The surface covered by this nanobody was a helical patch on a HigB family toxin from a type II toxin-antitoxin system of Hymenobacter. It combined aromatic side chains and small alanines with a mixture of acidic and basic residues.

The target sequence: MNVLKQKTIRDYAIEHQDVAKEIWEVYKDMKAASWSNAADVKAYDPSATHVGNNRWVFNLLRNRYRLIVKVDYSKLPEFTGQIFIRFIGTHAEYDRISDISNL

The starting nanobody: QVQLQESGGGLVQAGGSLRLSCTTSGFTSPPDEMSWFRQAPGEEREFVGAIGIELDITYYADSVKGRFTISRDNAKNTFYLQMNSLKTEDTAVYYCAARLHGGPGSLIPEEYDYWGQGTQVTVSS

Predicted starting complex, target first:
Amino acid sequence: MNVLKQKTIRDYAIEHQDVAKEIWEVYKDMKAASWSNAADVKAYDPSATHVGNNRWVFNLLRNRYRLIVKVDYSKLPEFTGQIFIRFIGTHAEYDRISDISNL
Amino acid sequence: QVQLQESGGGLVQAGGSLRLSCTTSGFTSPPDEMSWFRQAPGEEREFVGAIGIELDITYYADSVKGRFTISRDNAKNTFYLQMNSLKTEDTAVYYCAARLHGGPGSLIPEEYDYWGQGTQVTVSS
């Protein structure tokens, strides 16, 4: 899928070296993915949470970090799909988000 | 054919710095990762650090975090390992390696497709 706003996770990896390897791995997985529905996201990561409006929450480095993406699902062959990076932060920063489905 | 050539090794006192270079040629497409490994006498090759090529995301072994930095110069097809605050335990032959297709095994030497010949780093007390 096409991954947009990837600068956000690149800059975060520079500042947070403990999660940098996992950020790189999840980026490669998203680039290679063809998620056509919510079931495909759950198959990729059973712990991923849909929080409304096609926003998905992933846990990185066990539960220390949260990654929020917006998924425009794939419809092959015409549309490879898109993944927008919306947020990356600690679980404490995530818990303070007031309107998560509209990030 | 893919070739990797390390340079910049030598003798340095503890607390000193060195910069290693890895010049690359012959790639038909960019590798997923470039990495540095090291091997002390009688030991297995040990992961030092890597750079994911598409985003330039770097990550390091715990033993070198905060002391070593990986960078690259695309115009020169060259990768660097800046080694600061060197310790006698950093004495080893340092290798650069290329991985064509990424995955969770980036810390394992057997997952790398191409290797340089190595450059010796010796840290004296």

Every structure and effect on binding described here was computed, not measured. Numbering runs sequentially along each chain, without an antibody scheme. Each candidate was built from, and compared with, the baseline, meaning the best design up to that point.

The first candidate, E54S + Y59E, had greatly reduced predicted binding. In the binder's CDR2 loop, Glu54 had rested against target Trp24 and Tyr27 and formed a salt bridge with Lys31, while binder Tyr59 had leaned on target Lys21. Serine lacks glutamate's reach and charge, and glutamate lacks tyrosine's ring. Either loss could explain why no reliable complex was modelled.

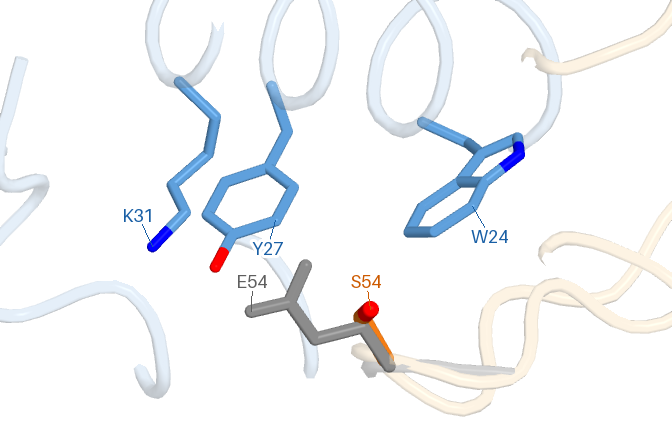
E54S on the baseline pose, with the old side chain gray, the new one orange, and target Trp24, Tyr27 and Lys31 blue. Throughout, dashed lines are the polar contacts of just the one model drawn; a bond that most other predictions lack is treated as absent in the text.

With S106N + L107T in CDR3, predicted binding was improved, and this candidate became the baseline. Binder Leu107 had lain against target Lys21, which Ser106 only grazed. Neither replacement kept a steady contact, and binder Thr58 lost a backbone hydrogen bond to target Gln17, so the contacts did not explain the gain.

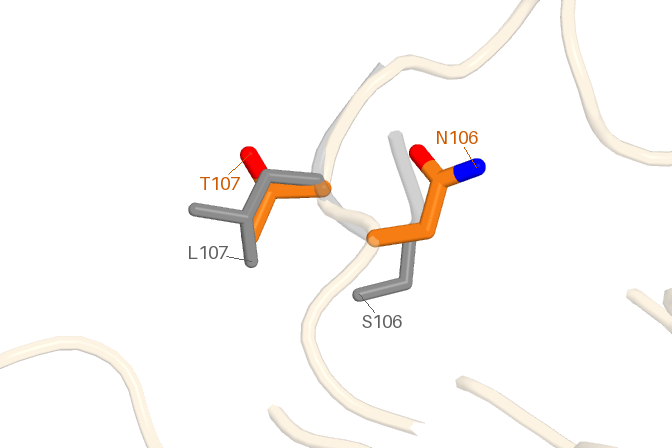
S106N + L107T, with the old binder laid onto the new pose and no target residue near enough to draw.

L55Y + P104I sharply reduced predicted binding. In the baseline, Leu55 of CDR2 sat among target Gln6, Ile9, Arg10 and Tyr27, and Pro104 of CDR3 met target Lys21 and Trp24. The candidate could not be placed with confidence. Tyrosine may have crowded the leucine's site, or removing proline may have loosened CDR3.

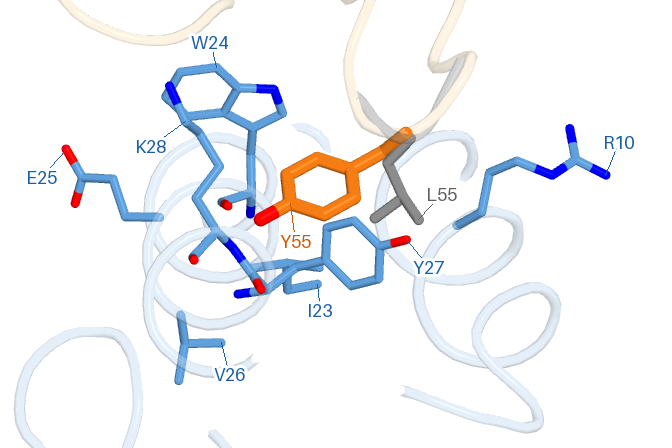
L55Y on the baseline pose, near target Arg10, Ile23, Trp24 and Tyr27.

For L55F + G102V, predicted binding was greatly reduced, and no dependable pose emerged. Phenylalanine is hydrophobic like leucine, but its flat ring may have fitted poorly between target Arg10 and Tyr27. In CDR3, Gly102 had only brushed target Trp24, though a branched valine could have restricted the loop's backbone.

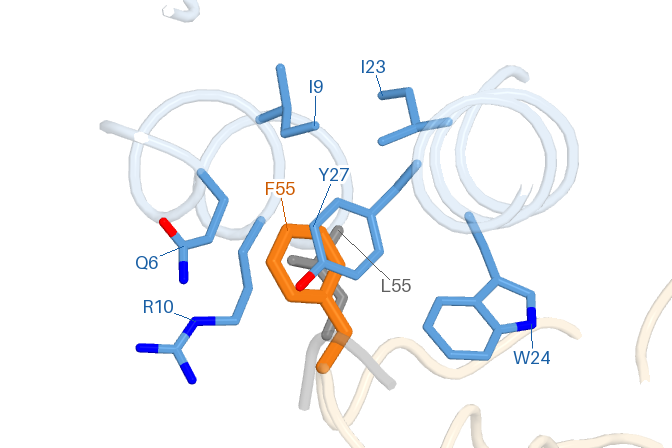
L55F among target Gln6, Ile9, Arg10, Ile23, Trp24 and Tyr27.

The CDR2 swaps G52A + E54K strongly reduced predicted binding. Binder Glu54 had paired with target Lys31 and lain alongside Lys28, so a lysine there would face two like charges. Repulsion was a plausible reason the candidate found no settled position, although the methyl added at binder position 52, close to target Trp24, may have contributed.

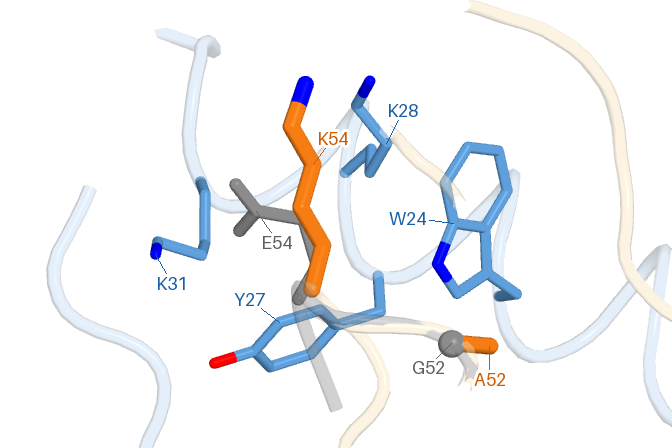
G52A + E54K on the baseline pose, with target Trp24, Tyr27, Lys28 and Lys31.

I57D + Y59T, also in CDR2, left predicted binding much reduced and the pose uncertain. Binder Ile57 had covered target Ala13 and Trp24, and binder Tyr59 had touched target Gln17. Burying aspartate against nonpolar groups strips water from its charge with little in return, which may have been the cost here. Threonine also offered less reach than tyrosine.

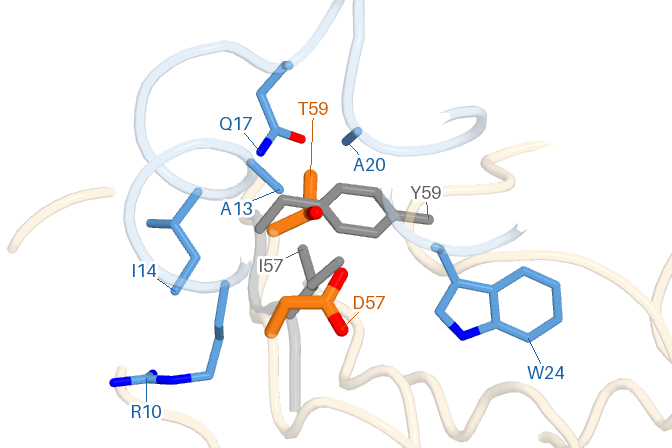
I57D + Y59T on the baseline pose, near target Ala13, Gln17, Ala20 and Trp24.

When L55Y was made alone, predicted binding was again greatly reduced. The leucine's contacts with target Gln6, Ile9, Arg10 and Tyr27 gave way to no trustworthy complex. This swap was therefore damaging without P104I, probably because the site could not accommodate a long, rigid ring tipped with a hydroxyl.

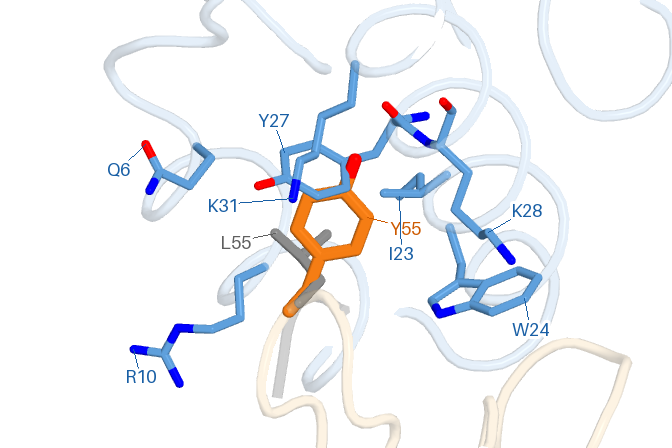
L55Y alone on the baseline pose, beside target Gln6, Arg10, Trp24 and Tyr27.

G52P + G103S reduced predicted binding severely. These glycines, in CDR2 and CDR3, had both skimmed target Trp24, with Gly103 also near target Lys21. Such light contacts did little to explain the loss of a defined pose. Glycine permits tight turns and close approaches, however, which either replacement might have prevented.

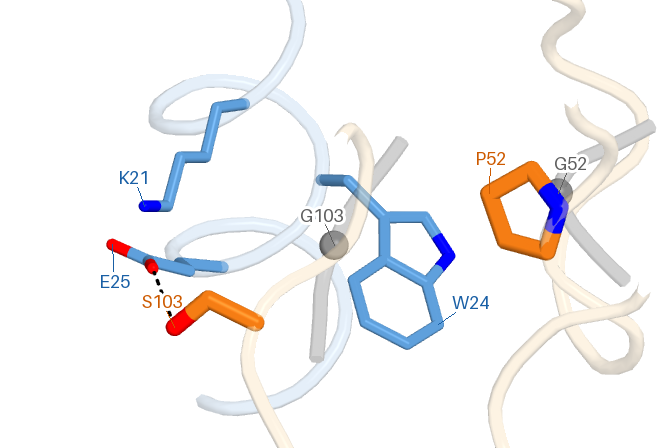
G52P + G103S with target Lys21, Trp24 and Glu25.

In the candidate carrying E54R + G103E, predicted binding was heavily reduced, with no convincing placement. Like lysine before it, arginine reversed the binder charge facing target Lys28 and Lys31 and was probably repelled. The other swap added bulk and charge where glycine had just reached target Lys21 and Trp24, so the blame could not be divided.

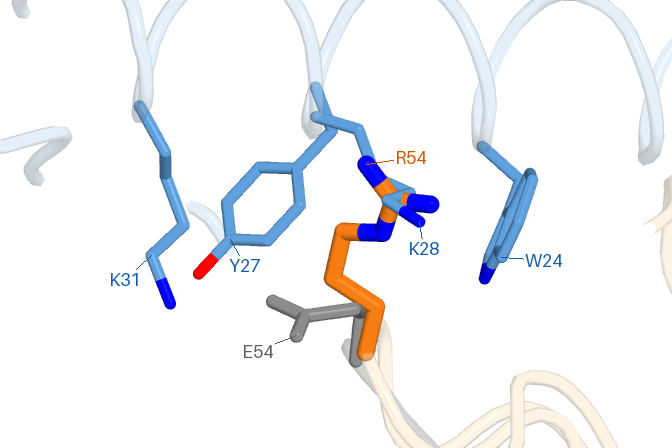
E54R on the baseline pose, facing target Trp24, Tyr27, Lys28 and Lys31.

P104R improved predicted binding and was carried into the baseline. Proline had rested on target Lys21 and Trp24, whereas arginine formed a salt bridge with target Asp29, suggesting that CDR3 profited from a long, positive side chain. Neighboring contacts shifted too. Binder Leu55 gained target Trp24, and binder Ile57 gained target Arg10 and Ala20, while binder Asp32, Glu54 and Tyr59 lost packing against target Trp24, Lys28 and Gln17, respectively.

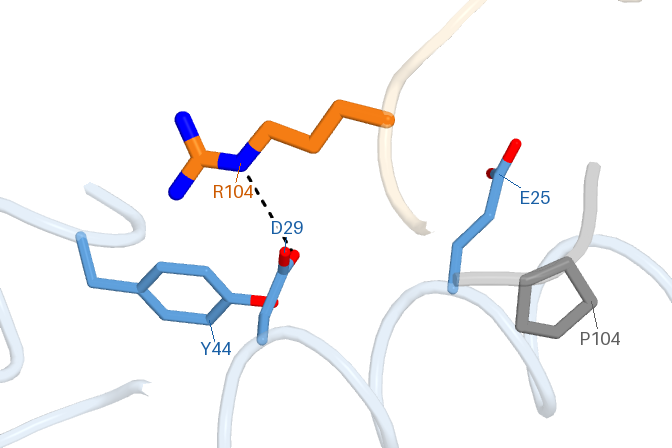
P104R with target Glu25, Asp29 and Tyr44, the old binder laid onto the new pose.

After E33G + L55Q, predicted binding was greatly reduced and the complex was poorly defined. Glu33 in CDR1 had pressed against target Trp24 and hydrogen-bonded to it, and glycine has no side chain for either job. Binder Leu55 had nestled against target Gln6, Trp24 and Tyr27, a largely aromatic setting that probably suited polar glutamine less well.

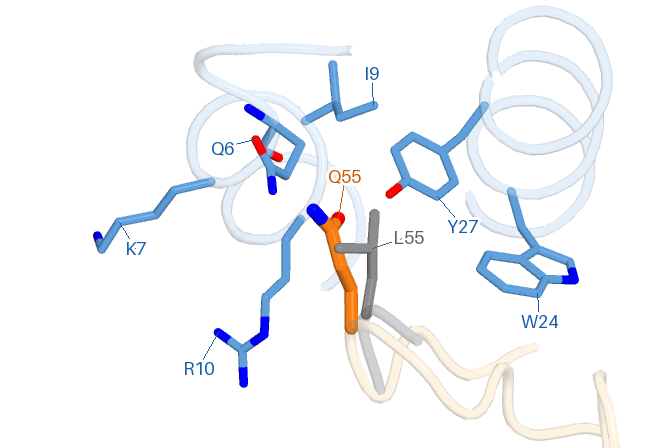
L55Q on the baseline pose, among target Gln6, Arg10, Trp24 and Tyr27.

The single swap R104Y sharply reduced predicted binding, leaving no credible pose. Neutral tyrosine could not preserve the binder's salt bridge to target Asp29. Since uncharged proline had been tolerated here, the bulky ring probably brought a problem of its own.

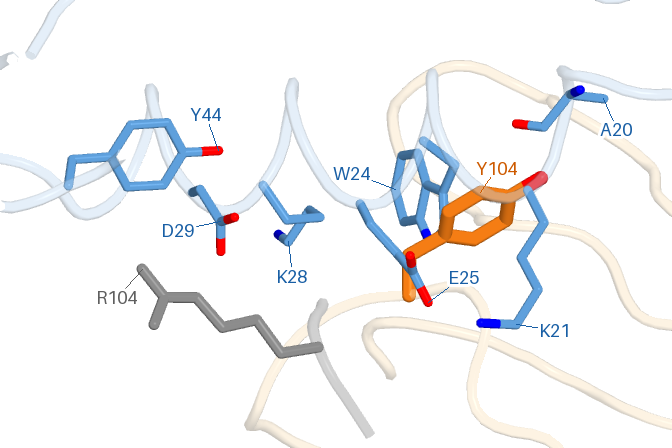
R104Y on the baseline pose, near target Trp24, Glu25, Lys28 and Asp29.

With G52Y + L55G, predicted binding was strongly reduced, and the binder had no clear resting place. The swaps put a large ring where binder Gly52 had edged up to target Trp24, and removed the leucine side chain that met target Gln6, Trp24 and Tyr27. Crowding at one site, a gap at the other, or both could have been responsible.

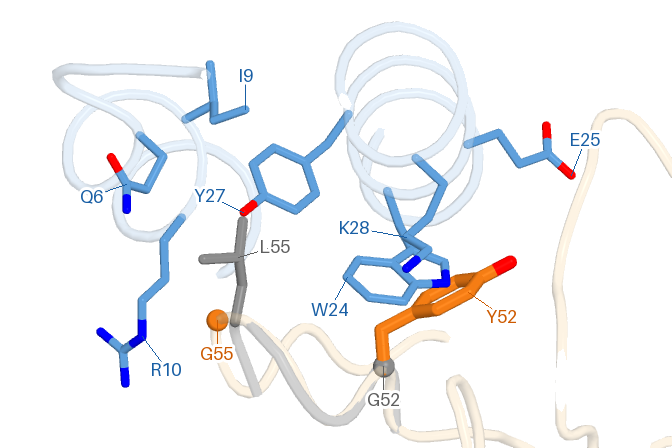
G52Y + L55G on the baseline pose, with target Gln6, Arg10, Trp24 and Tyr27.

E33D + N106S greatly improved predicted binding and became the baseline. The shorter Asp33 kept both the packing and the hydrogen bond with target Trp24. Where binder Asn106 had made no lasting contact, serine lay against target Glu25 and formed hydrogen bonds with it, including through backbone. Binder Tyr59 also gained contact with target Trp24. Serine had not made these bonds in the starting design, so its role apparently depended on its surroundings, and neither swap could be credited alone.

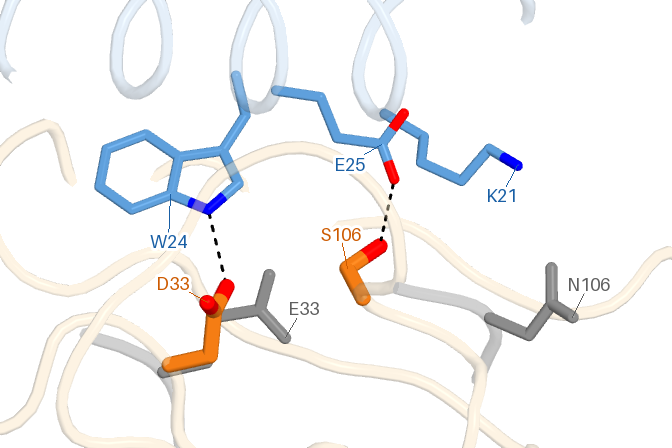
E33D + N106S with target Lys21, Trp24 and Glu25.

I57E left predicted binding greatly reduced, with no reliable pose. Binder Ile57 had spanned target Ala13, Ala20 and Trp24. Echoing the earlier aspartate, now without a companion swap, the result suggested that this nonpolar patch was a poor home for an acid.

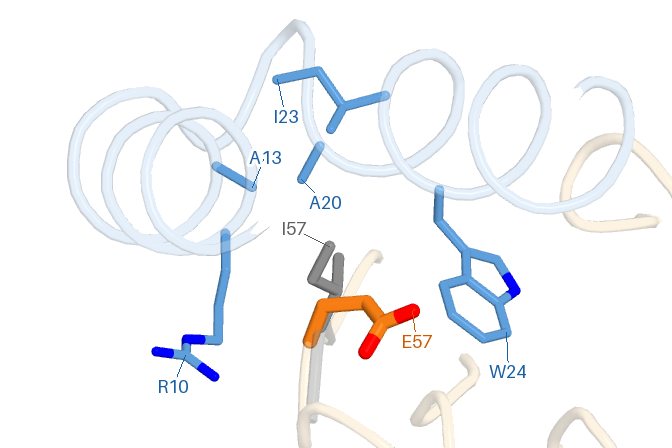
I57E on the baseline pose, near target Arg10, Ala13, Ala20 and Trp24.

For G102M + R104I, predicted binding was reduced. In this baseline, binder Arg104 formed salt bridges with target Glu22, Glu25 and Asp29. Isoleucine made no steady contact, and binder Ser106 lost part of its hold on target Glu25. Methionine reached target Trp24, Glu25 and Lys28, where glycine had only grazed Lys28, but the added packing apparently did not make up for the lost polar contacts.

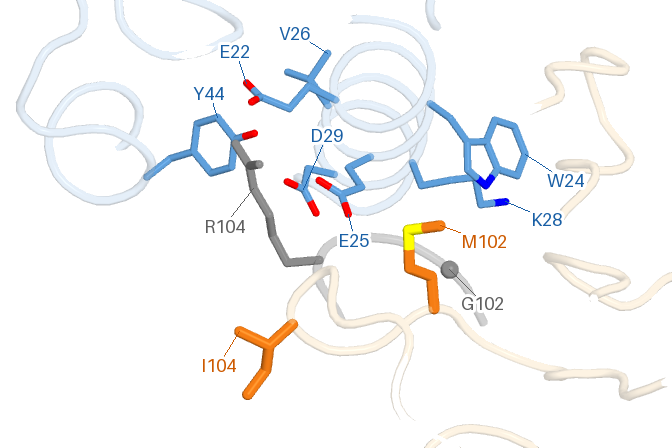
G102M + R104I with target Glu22, Trp24, Glu25, Lys28 and Asp29.

E54L + S106E reduced predicted binding by a wide margin. Binder Leu54 still touched target Trp24 but lacked glutamate's hydrogen bond to Tyr27 and salt bridges to Lys28 and Lys31. Binder Glu106 merely brushed target Lys21, giving up serine's bonds to Glu25. Elsewhere, binder Asp33 left target Trp24 and lay near Glu25, while binder Arg99 neared target Lys21. These like-charge pairings probably added to the cost.

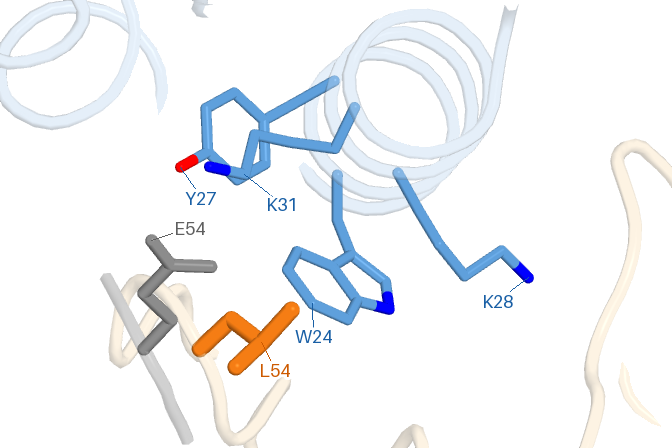
E54L with target Trp24, Tyr27, Lys28 and Lys31.

The best design overall was the candidate produced by E33D + N106S, with predicted binding greatly improved over the start. Because position 106 had returned to serine, its net swaps were E33D + P104R + L107T.

Its sequence: QVQLQESGGGLVQAGGSLRLSCTTSGFTSPPDDMSWFRQAPGEEREFVGAIGIELDITYYADSVKGRFTISRDNAKNTFYLQMNSLKTEDTAVYYCAARLHGGRGSTIPEEYDYWGQGTQVTVSS

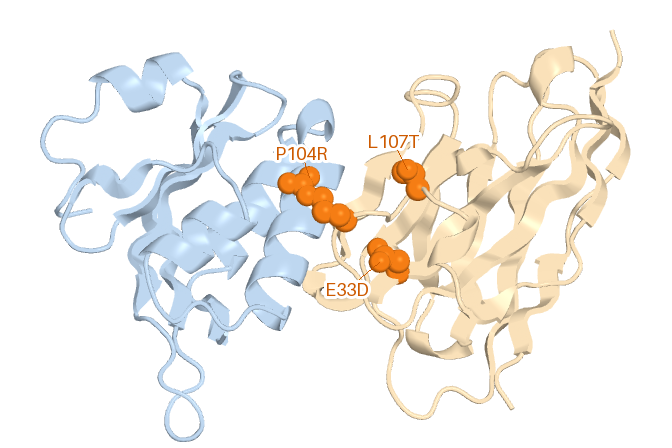
The whole final complex, with the target pale blue, the binder pale orange, and the side chains changed by E33D + P104R + L107T as orange spheres.

The predictions favored a binder that surrounded target Trp24 and matched the charges nearby. On the nonpolar side, that meant aliphatic Leu55 against target Arg10, Trp24 and Tyr27, aliphatic Ile57 over target Ala13, Ala20 and Trp24, and the ring of Tyr59 against target Lys21 and Trp24. The favored binder acids were Asp33, hydrogen-bonded to target Trp24, Asp32, paired with target Lys28, and Glu54, paired with target Lys28 and Lys31. In CDR3, the preference was for a long, positive Arg104 facing target Glu22, Glu25 and Asp29, supported by a small, polar Ser106.

Single swaps argued most directly against tyrosine at binder positions 55 and 104 and glutamate at 57. With less certainty, because those swaps came in pairs, the predictions also discouraged other replacements for Leu55, removing or reversing the charge at 54, and enlarging the glycines at 52, 102 and 103.